Changing a minibinder against Psychromonas glucokinase

The target is glucokinase from Psychromonas, an enzyme that phosphorylates glucose; the sequence shown may be a single domain. The site spans a set of strands and the neighboring helices and loops, with polar residues among many nonpolar ones. The binder is a helical miniprotein of 87 residues. All structures and binding effects here are computed, and none is measured.

Target sequence: MLSVVADVGGTNIRLSVCDLETGELTKLREFACAEFITLDAALVQYFSTLQGEVKHLCIGIACPVENDHVVMTNLSWEFSKKSLKEKLKLESLYVINDYTAISLAVPQQFSLK

Starting binder: QKSLKEKRKEFIEKEAKKNGIDANILQLMFYNYAKLVLNIIKAVDKELYDDMTKVLNESPDDEEAFKKVFIKFKGKEAWDKLEKILQ

Predicted starting complex, target first:
Amino acid sequence: MLSVVADVGGTNIRLSVCDLETGELTKLREFACAEFITLDAALVQYFSTLQGEVKHLCIGIACPVENDHVVMTNLSWEFSKKSLKEKLKLESLYVINDYTAISLAVPQQFSLK
Amino acid sequence: QKSLKEKRKEFIEKEAKKNGIDANILQLMFYNYAKLVLNIIKAVDKELYDDMTKVLNESPDDEEAFKKVFIKFKGKEAWDKLEKILQ
Repeated sequence: MLSVVADVGGTNIRLSVCDLETGELTKLREFACAEFITLDAALVQYFSTLQGEVKHLCIGIACPVENDHVVMTNLSWEFSKKSLKEKLKLESLYVINDYTAISLAVPQQFSLK
Repeated sequence: QKSLKEKRKEFIEKEAKKNGIDANILQLMFYNYAKLVLNIIKAVDKELYDDMTKVLNESPDDEEAFKKVFIKFKGKEAWDKLEKILQ
């Protein structure tokens, strides 16, 4: 079971596997967003390089994320959170504004059992 | 009036329940996402990286200190939006 965090910037997307038990980031990759027609395609390509199924995905984006339909006009990307979660067969998908996520990034106070 | 620590905890618990995600998993995903972003900041603005990581590691519940580094990073408008989100 793998967990992935992704940062979608204006020009590049950065992705990493995160170990939810240790908090370690591994398999860091950076792609130019222009290499992909959709966010889906970039995620599928990254997942194909991994050994295991991705079950948890967190995506940070510098645009409004309150609605199910997310539009990233700078990249000409758009997607439905519900559809993306179903397509990628995720247990959890969380899409968050990047500054909100950073504000919540305190030292780990819980452990997974 | 809620502390920053309480606001963070309430937001995470509310969003975890709303989305059917374990609250510990969601918090860990935010922590790891922030580590990814901080590595980006380190590459382009070492002083900001040092200021942010110091606050987050040493005094994360100090709202005045956090507000100061956050505004440095994203500006006052982003801070005002964040305050509304964490209410």

Each variant is made from and compared with the template, meaning the best design so far. Changed positions always belong to the binder.

1. Problem: Binder I85, in helix 5, grazes target T100. What follows from I to L at position 85? Solution: Predicted binding is essentially unchanged, and the template stays. L85 rests against target T100, while binder L82 shifts from T100 to target Y99. The similar side chain probably just redistributes the packing.

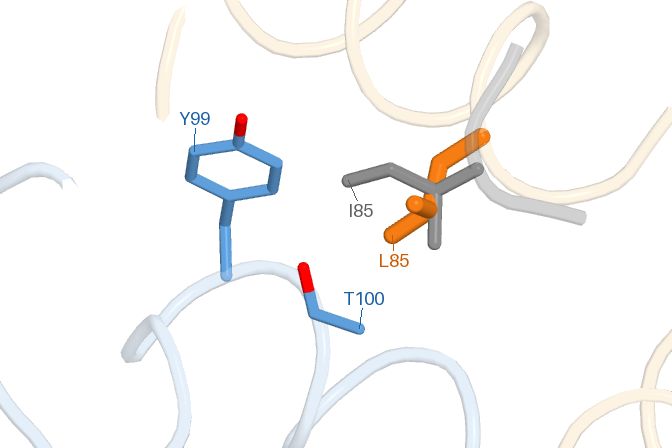
I to L at position 85, with the old side chain gray, the new one orange, and target Y99 and T100 blue. Each close-up shows one of several predicted models, with close polar atoms joined by dashes; the text follows the consensus of the predictions, so the two can differ.

2. Problem: Binder Y33, in helix 2, lies among target V5, A6, G60, D98 and A101 and hydrogen-bonds to D7. Binder K74, in helix 4, touches target Y99 and forms a salt bridge with D98. How do Y to H at position 33 and K to F at position 74 fare? Solution: The variant ranks lower and is dropped. H33 hydrogen-bonds to target D7, D98 and the A6 backbone, and F74 meets target Y99 and I102. These gains may not repay the loss of the larger ring and the salt bridge.

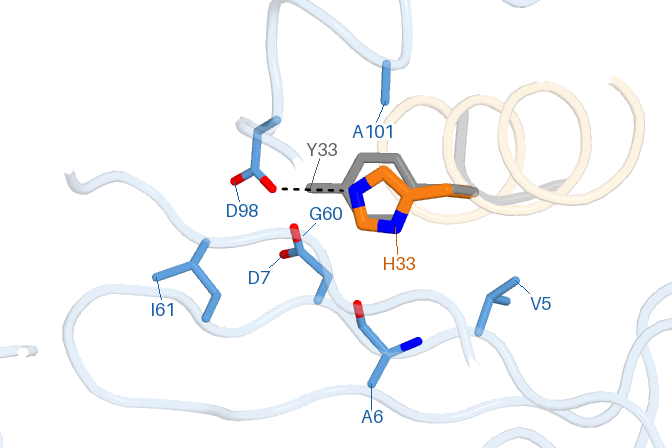
Y to H at position 33, near target A6, D7 and D98.

3. Problem: Binder N32 touches target C18 and L25, and its neighbor Y33 hydrogen-bonds to target D7. What is the effect of N to P at position 32 with Y to F at position 33? Solution: Predicted binding is improved, and this becomes the template. P32 keeps target C18, while F33 keeps the tyrosine's packing without its hydrogen bond. Binder F30 gains target A101 and A105. The pocket seems to value the ring above the hydroxyl, although either change could be responsible.

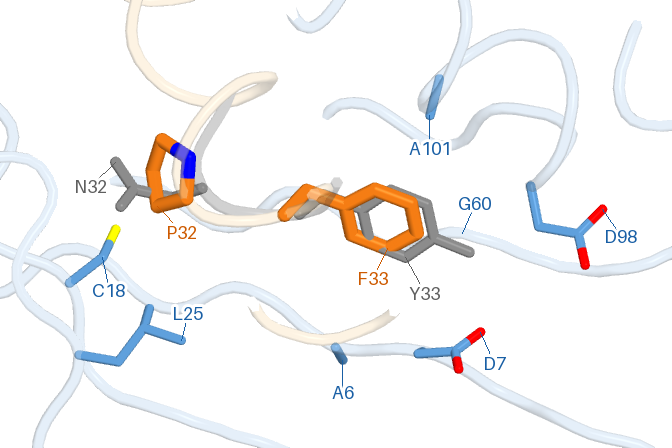
N to P at position 32 and Y to F at position 33, near target D7, C18, L25 and A101.

4. Problem: Binder T53, in helix 3, has no lasting target contact, and L82, in helix 5, touches target T100 and S103. What happens with T to N at position 53 and L to V at position 82? Solution: This is a far better predicted binder, and both changes carry forward. N53 stays off the target, and V82 meets target Y99 and S103. Binder Y31, L36 and P60 gain target G23, L28 and P107, respectively. The binder may settle differently, but the contacts do not clearly explain so large a gain.

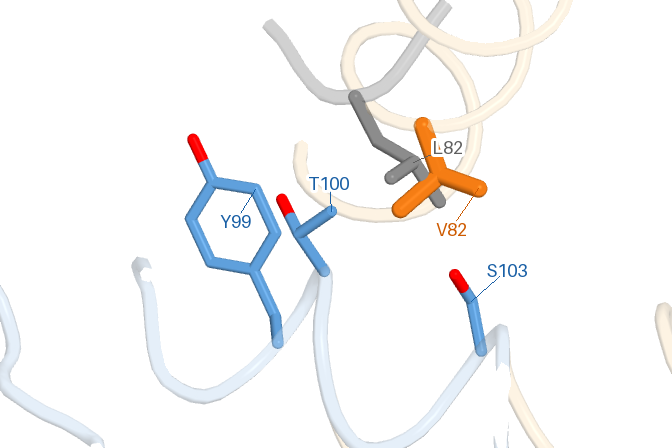
L to V at position 82, beside target Y99, T100 and S103.

5. Problem: Binder F11, in helix 1, covers target T100 and L104, and binder P32 touches target C18 and G23. How do F to L at position 11 and P to I at position 32 compare? Solution: They are expected to reduce affinity greatly and are discarded. L11 keeps only target L104. I32 adds target V5 and L25, but binder I21 and I25 lose contacts. The missing ring or the added bulk at 32 may disturb the fit.

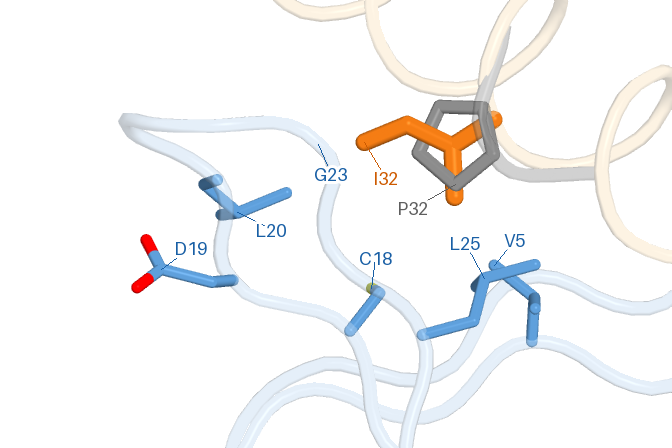
P to I at position 32, near target V5, C18, G23 and L25.

6. Problem: Binder K5, in helix 1, brushes target F110, while binder M29, in helix 2, lies on target H56, L57 and C58. What comes of K to I at position 5 and M to R at position 29? Solution: The variant ranks far lower, leaving the template in place. It cannot be reliably positioned on the target, so its contacts are unknown. One plausible cause is the cost of burying arginine's charge where methionine fits against a strand.

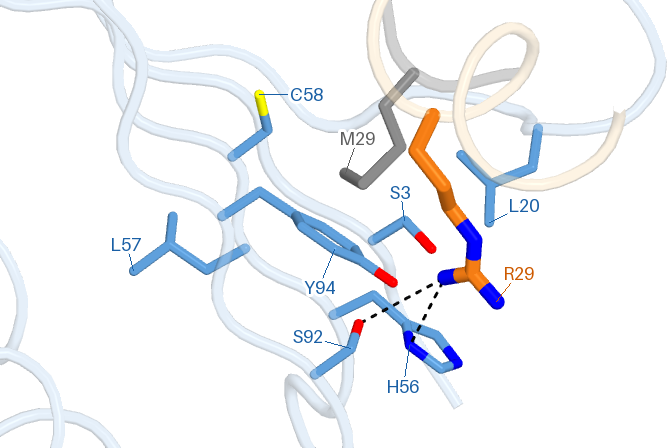
M to R at position 29, with target H56, L57 and C58.

7. Problem: Binder Y31, in helix 2, contacts target G23, V106 and P107, and binder L56, in helix 3, contacts target A105. What do Y to G at position 31 and L to A at position 56 do? Solution: Predicted binding is sharply reduced, and neither is kept. G31 only skims target Q108, and A56 meets target F110. Both changes remove nonpolar surface, and glycine may also loosen the helix.

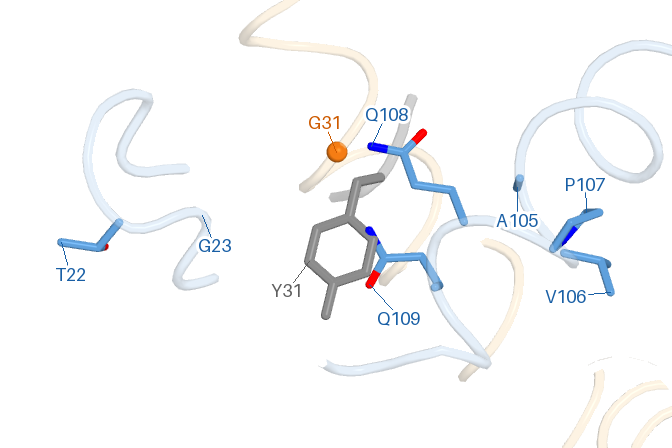
Y to G at position 31, near target G23, V106, P107 and Q108.

8. Problem: Binder P60, in a loop, sits against target V106, P107 and F110, and binder F73, in helix 4, against target I102. How does a variant with P to K at position 60 and F to Y at position 73 rank? Solution: It ranks far lower and is set aside. K60 makes no lasting contact, and Y73 hardly reaches target I102. These nonpolar surfaces probably suit compact proline and plain phenylalanine better than a flexible charge and an added hydroxyl.

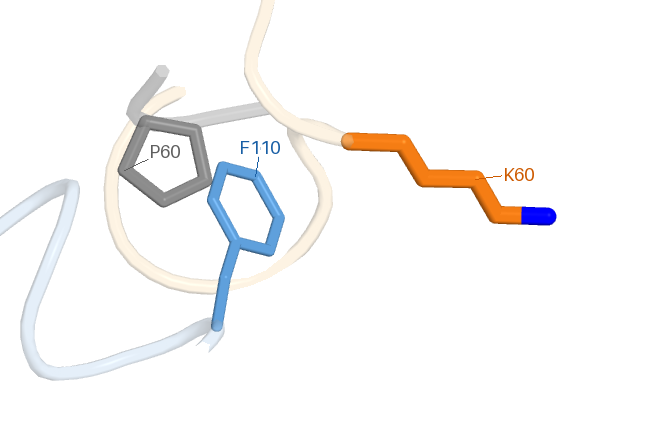
P to K at position 60, with target F110 and the old binder overlaid on the new pose.

9. Problem: Binder F30, in helix 2, sits among target C58, Y94, I96, A101, L104 and A105. What is expected of F to L at position 30? Solution: It is expected to hurt greatly, so F30 stays. Of those target residues, L30 retains only L104. Leucine is also hydrophobic, but appears too small to span the space between the target's strands and helix.

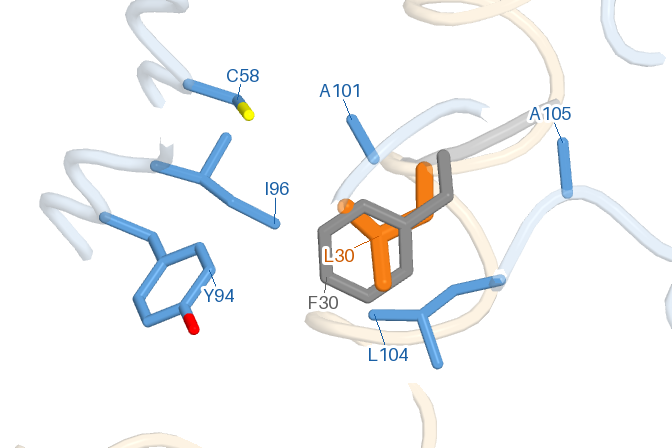
F to L at position 30, among target Y94, I96, A101 and L104.

10. Problem: Binder Y31 touches target G23, V106 and P107, and binder L56 touches target A105. What about Y to E at position 31 with L to F at position 56? Solution: This is a poorer predicted binder and is not adopted. E31 keeps target P107 and hydrogen-bonds to the Q108 backbone, while F56 spreads over target A105, V106 and P107. Losing the tyrosine ring, or the salt bridge from binder K74 to target D98, may outweigh those additions.

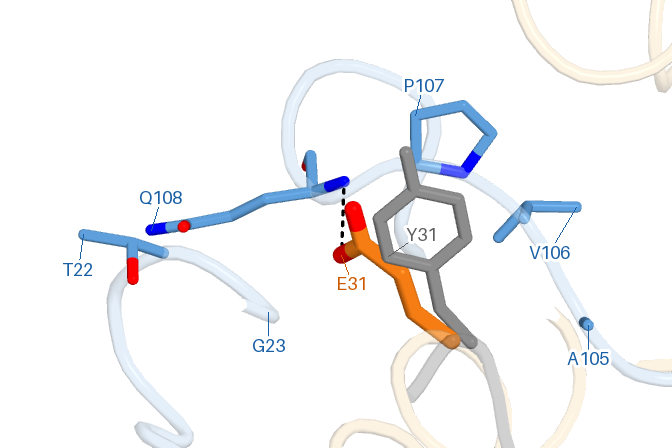
Y to E at position 31, near target V106, P107 and Q108.

11. Problem: Binder E58, in helix 3, lightly touches target F110. What does E to Q at position 58 do? Solution: The variant ranks about level, and the template is retained. Q58 has the same glancing contact, suggesting that charge matters little at this edge.

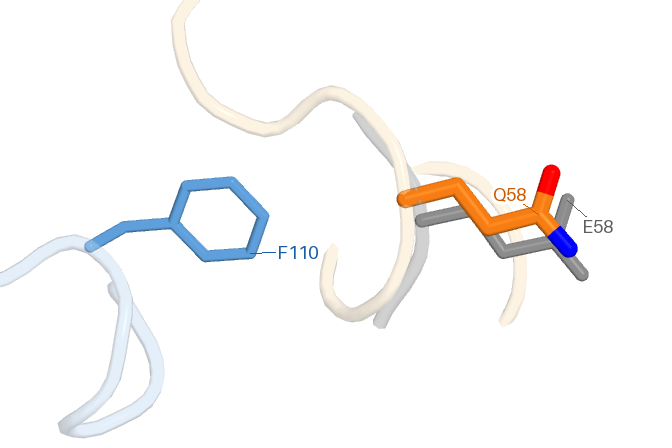
E to Q at position 58, beside target F110.

12. Problem: Binder E58 grazes target F110, and binder F66, in helix 4, leans on target S103. What results from E to L at position 58 and F to L at position 66? Solution: Predicted binding is greatly reduced, and the pair is dropped. Neither leucine holds a target contact, and binder I12 loses target L104. Since position 58 tolerates losing its charge, the missing ring at 66 is the likelier cause, though it is not tested alone.

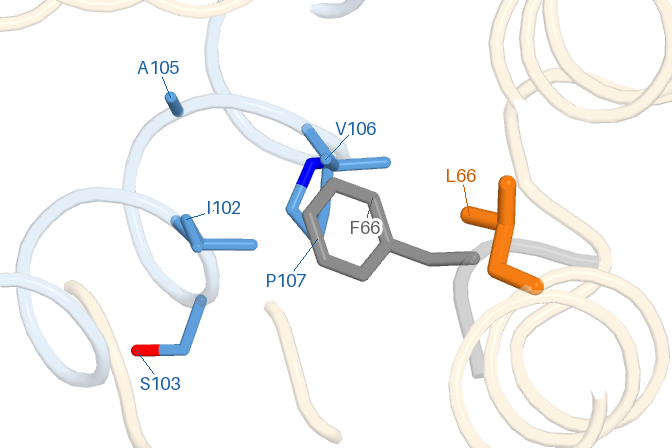
F to L at position 66, near target I102, S103 and V106.

13. Problem: Binder L28, early in helix 2, touches target L20 and Q108. How does L to P at position 28 fare? Solution: It is expected to enhance affinity and joins the template. P28 keeps both partners and adds a backbone hydrogen bond to target Q108. Hydrogen bonds also appear from binder Q27 to target S111 and from the binder's L36 backbone to target R14. Proline often disrupts helices, but here its restricted backbone may favor a shape that fits the site.

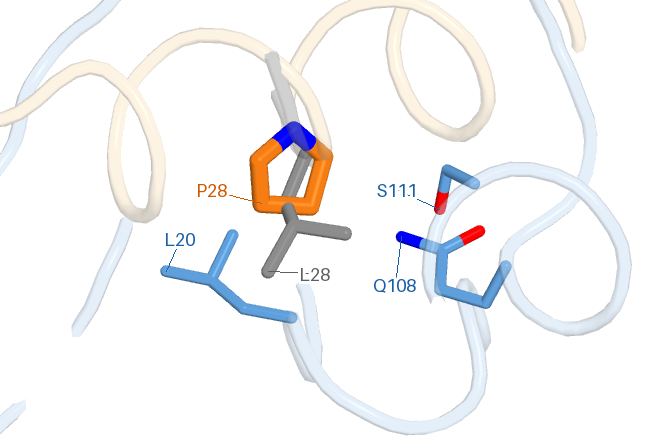
L to P at position 28, with target L20, Q108 and S111.

14. Problem: Binder L26, in helix 2, contacts target Y94, and binder I85 skims target T100. What follows from L to F at position 26 and I to A at position 85? Solution: The result is a much poorer predicted binder, so the template holds. Both residues keep their partners, but binder I21, F70 and F73 lose target S92, S103 and I102, respectively. The local contacts do not explain the drop; altered packing within the binder might.

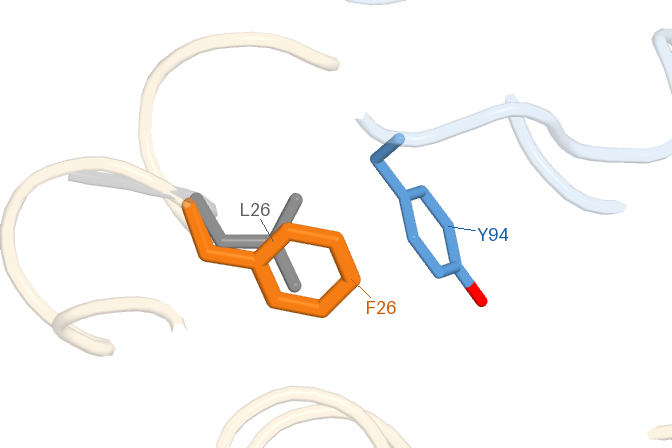
L to F at position 26, beside target Y94.

15. Problem: Binder L36, in helix 2, touches target V5, A6, R14 and L28, and its backbone hydrogen-bonds to R14. What is the effect of L to F at position 36? Solution: The change is expected to hurt, and leucine remains. F36 keeps target L28 but trades its other partners for D7 and S16. The hydrogen bond from binder P28 to target Q108 also disappears. The ring probably fits leucine's space poorly and nudges the helix.

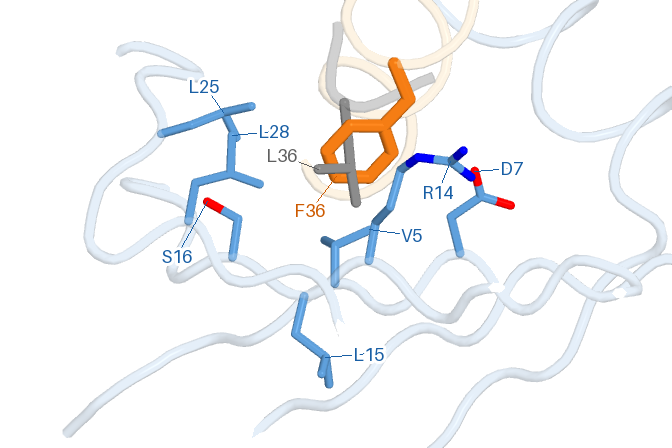
L to F at position 36, near target V5, D7, R14, S16 and L28.

16. Problem: Binder F30 lies among target Y94, I96, A101 and L104, and binder F66 touches target S103. What happens with F to H at position 30 and F to Y at position 66? Solution: Predicted binding is severely reduced, and neither change is retained. No dependable bound arrangement emerges. Both rings become more polar, which may be especially costly in the hydrophobic pocket around position 30.

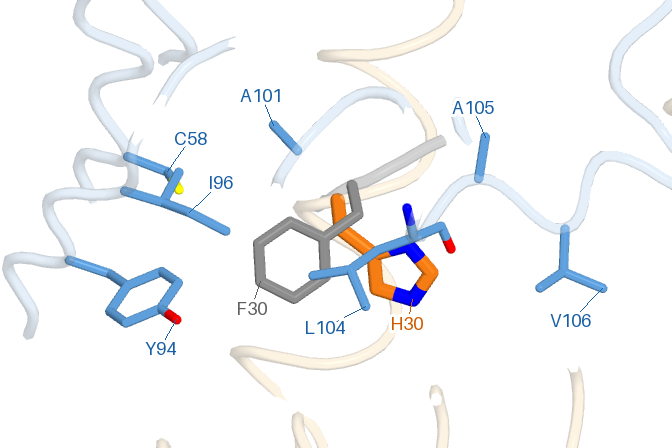
F to H at position 30, with target Y94, I96, A101 and L104.

17. Problem: Binder F11 covers target T100 and L104, while binder N39, in helix 2, brushes target R14, L25 and L28. How do F to E at position 11 and N to Q at position 39 compare? Solution: The variant ranks far lower and is discarded. E11 keeps only target L104, and Q39 stays marginal. Binder Q27 and P28 lose their hydrogen bonds to the target. A charge beside nonpolar L104 seems a likelier cause than the longer amide.

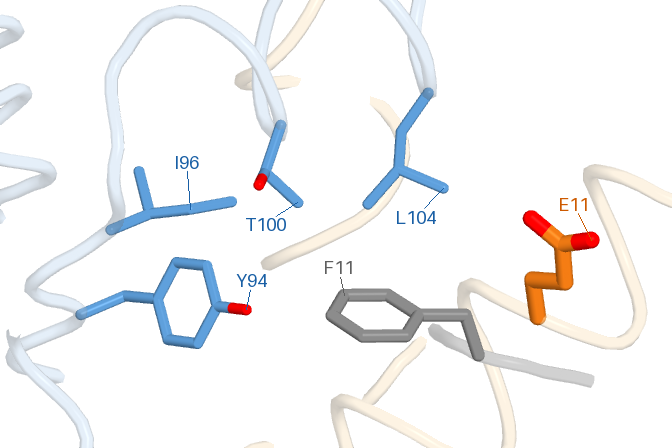
F to E at position 11, near target T100 and L104.

18. Problem: Binder P28 touches target L20 and hydrogen-bonds to Q108, and binder P32 touches target C18 and G23. What comes of P to L at position 28 and P to S at position 32? Solution: Together they are expected to reduce affinity greatly, and the template stands. Binder L28 meets target L20, E21, G23 and F110 but loses Q108. S32 touches target V5 and C18 and hydrogen-bonds to the G23 backbone. Binder Q27, F30 and F33 all lose contacts, suggesting that the prolines help position helix 2.

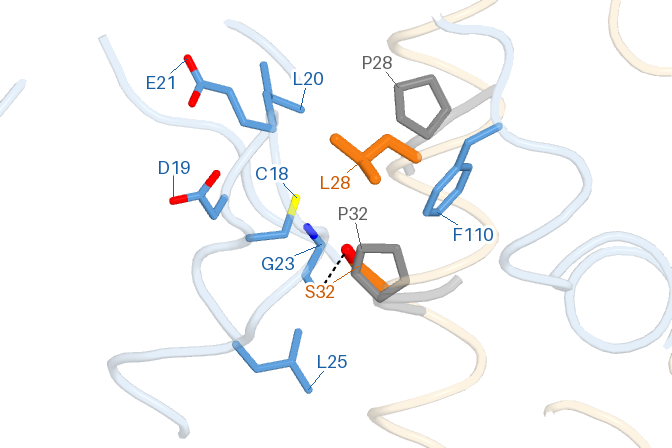
P to L at position 28 and P to S at position 32, near target C18, L20, G23 and F110.

The best design is variant 13, a far better predicted binder than the start, with a confidently modelled interface. It carries L to P at position 28, N to P at position 32, Y to F at position 33, T to N at position 53 and L to V at position 82.

Final binder: QKSLKEKRKEFIEKEAKKNGIDANILQPMFYPFAKLVLNIIKAVDKELYDDMNKVLNESPDDEEAFKKVFIKFKGKEAWDKVEKILQ

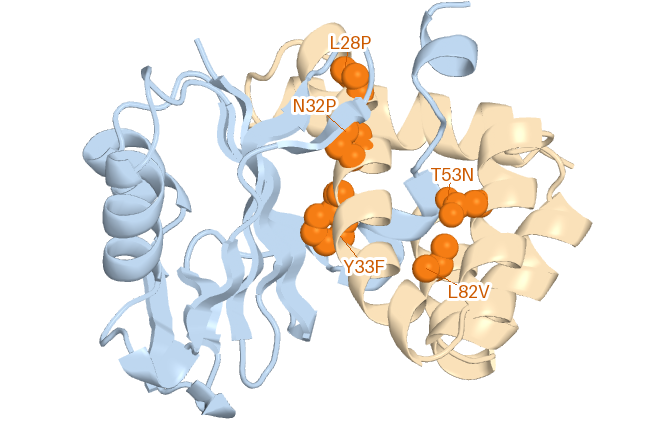
The final complex, with the target pale blue, the binder pale orange, and side chains that differ from the start as orange spheres.

The predictions favor a closely fitted, mostly nonpolar helix 2 at the center of the interface. Binder F30 bridges the target's strands and helix, F33 fills the pocket beside target D7 and A101, and leucine suits position 36 better than phenylalanine. Proline is favored at 28. Evidence from paired changes also supports proline at 32, uncharged methionine at 29 and tyrosine at 31.

Around this core, again on paired evidence, the predictions favor phenylalanine at binder positions 11, 66 and 73 along the target helix, proline at 60, and V82 together with N53. The edge tolerates glutamine at 58 and leucine at 85. The predictions argue against shrinking the interface rings, placing charged or polar groups on nonpolar patches, and giving up close packing for extra hydrogen bonds.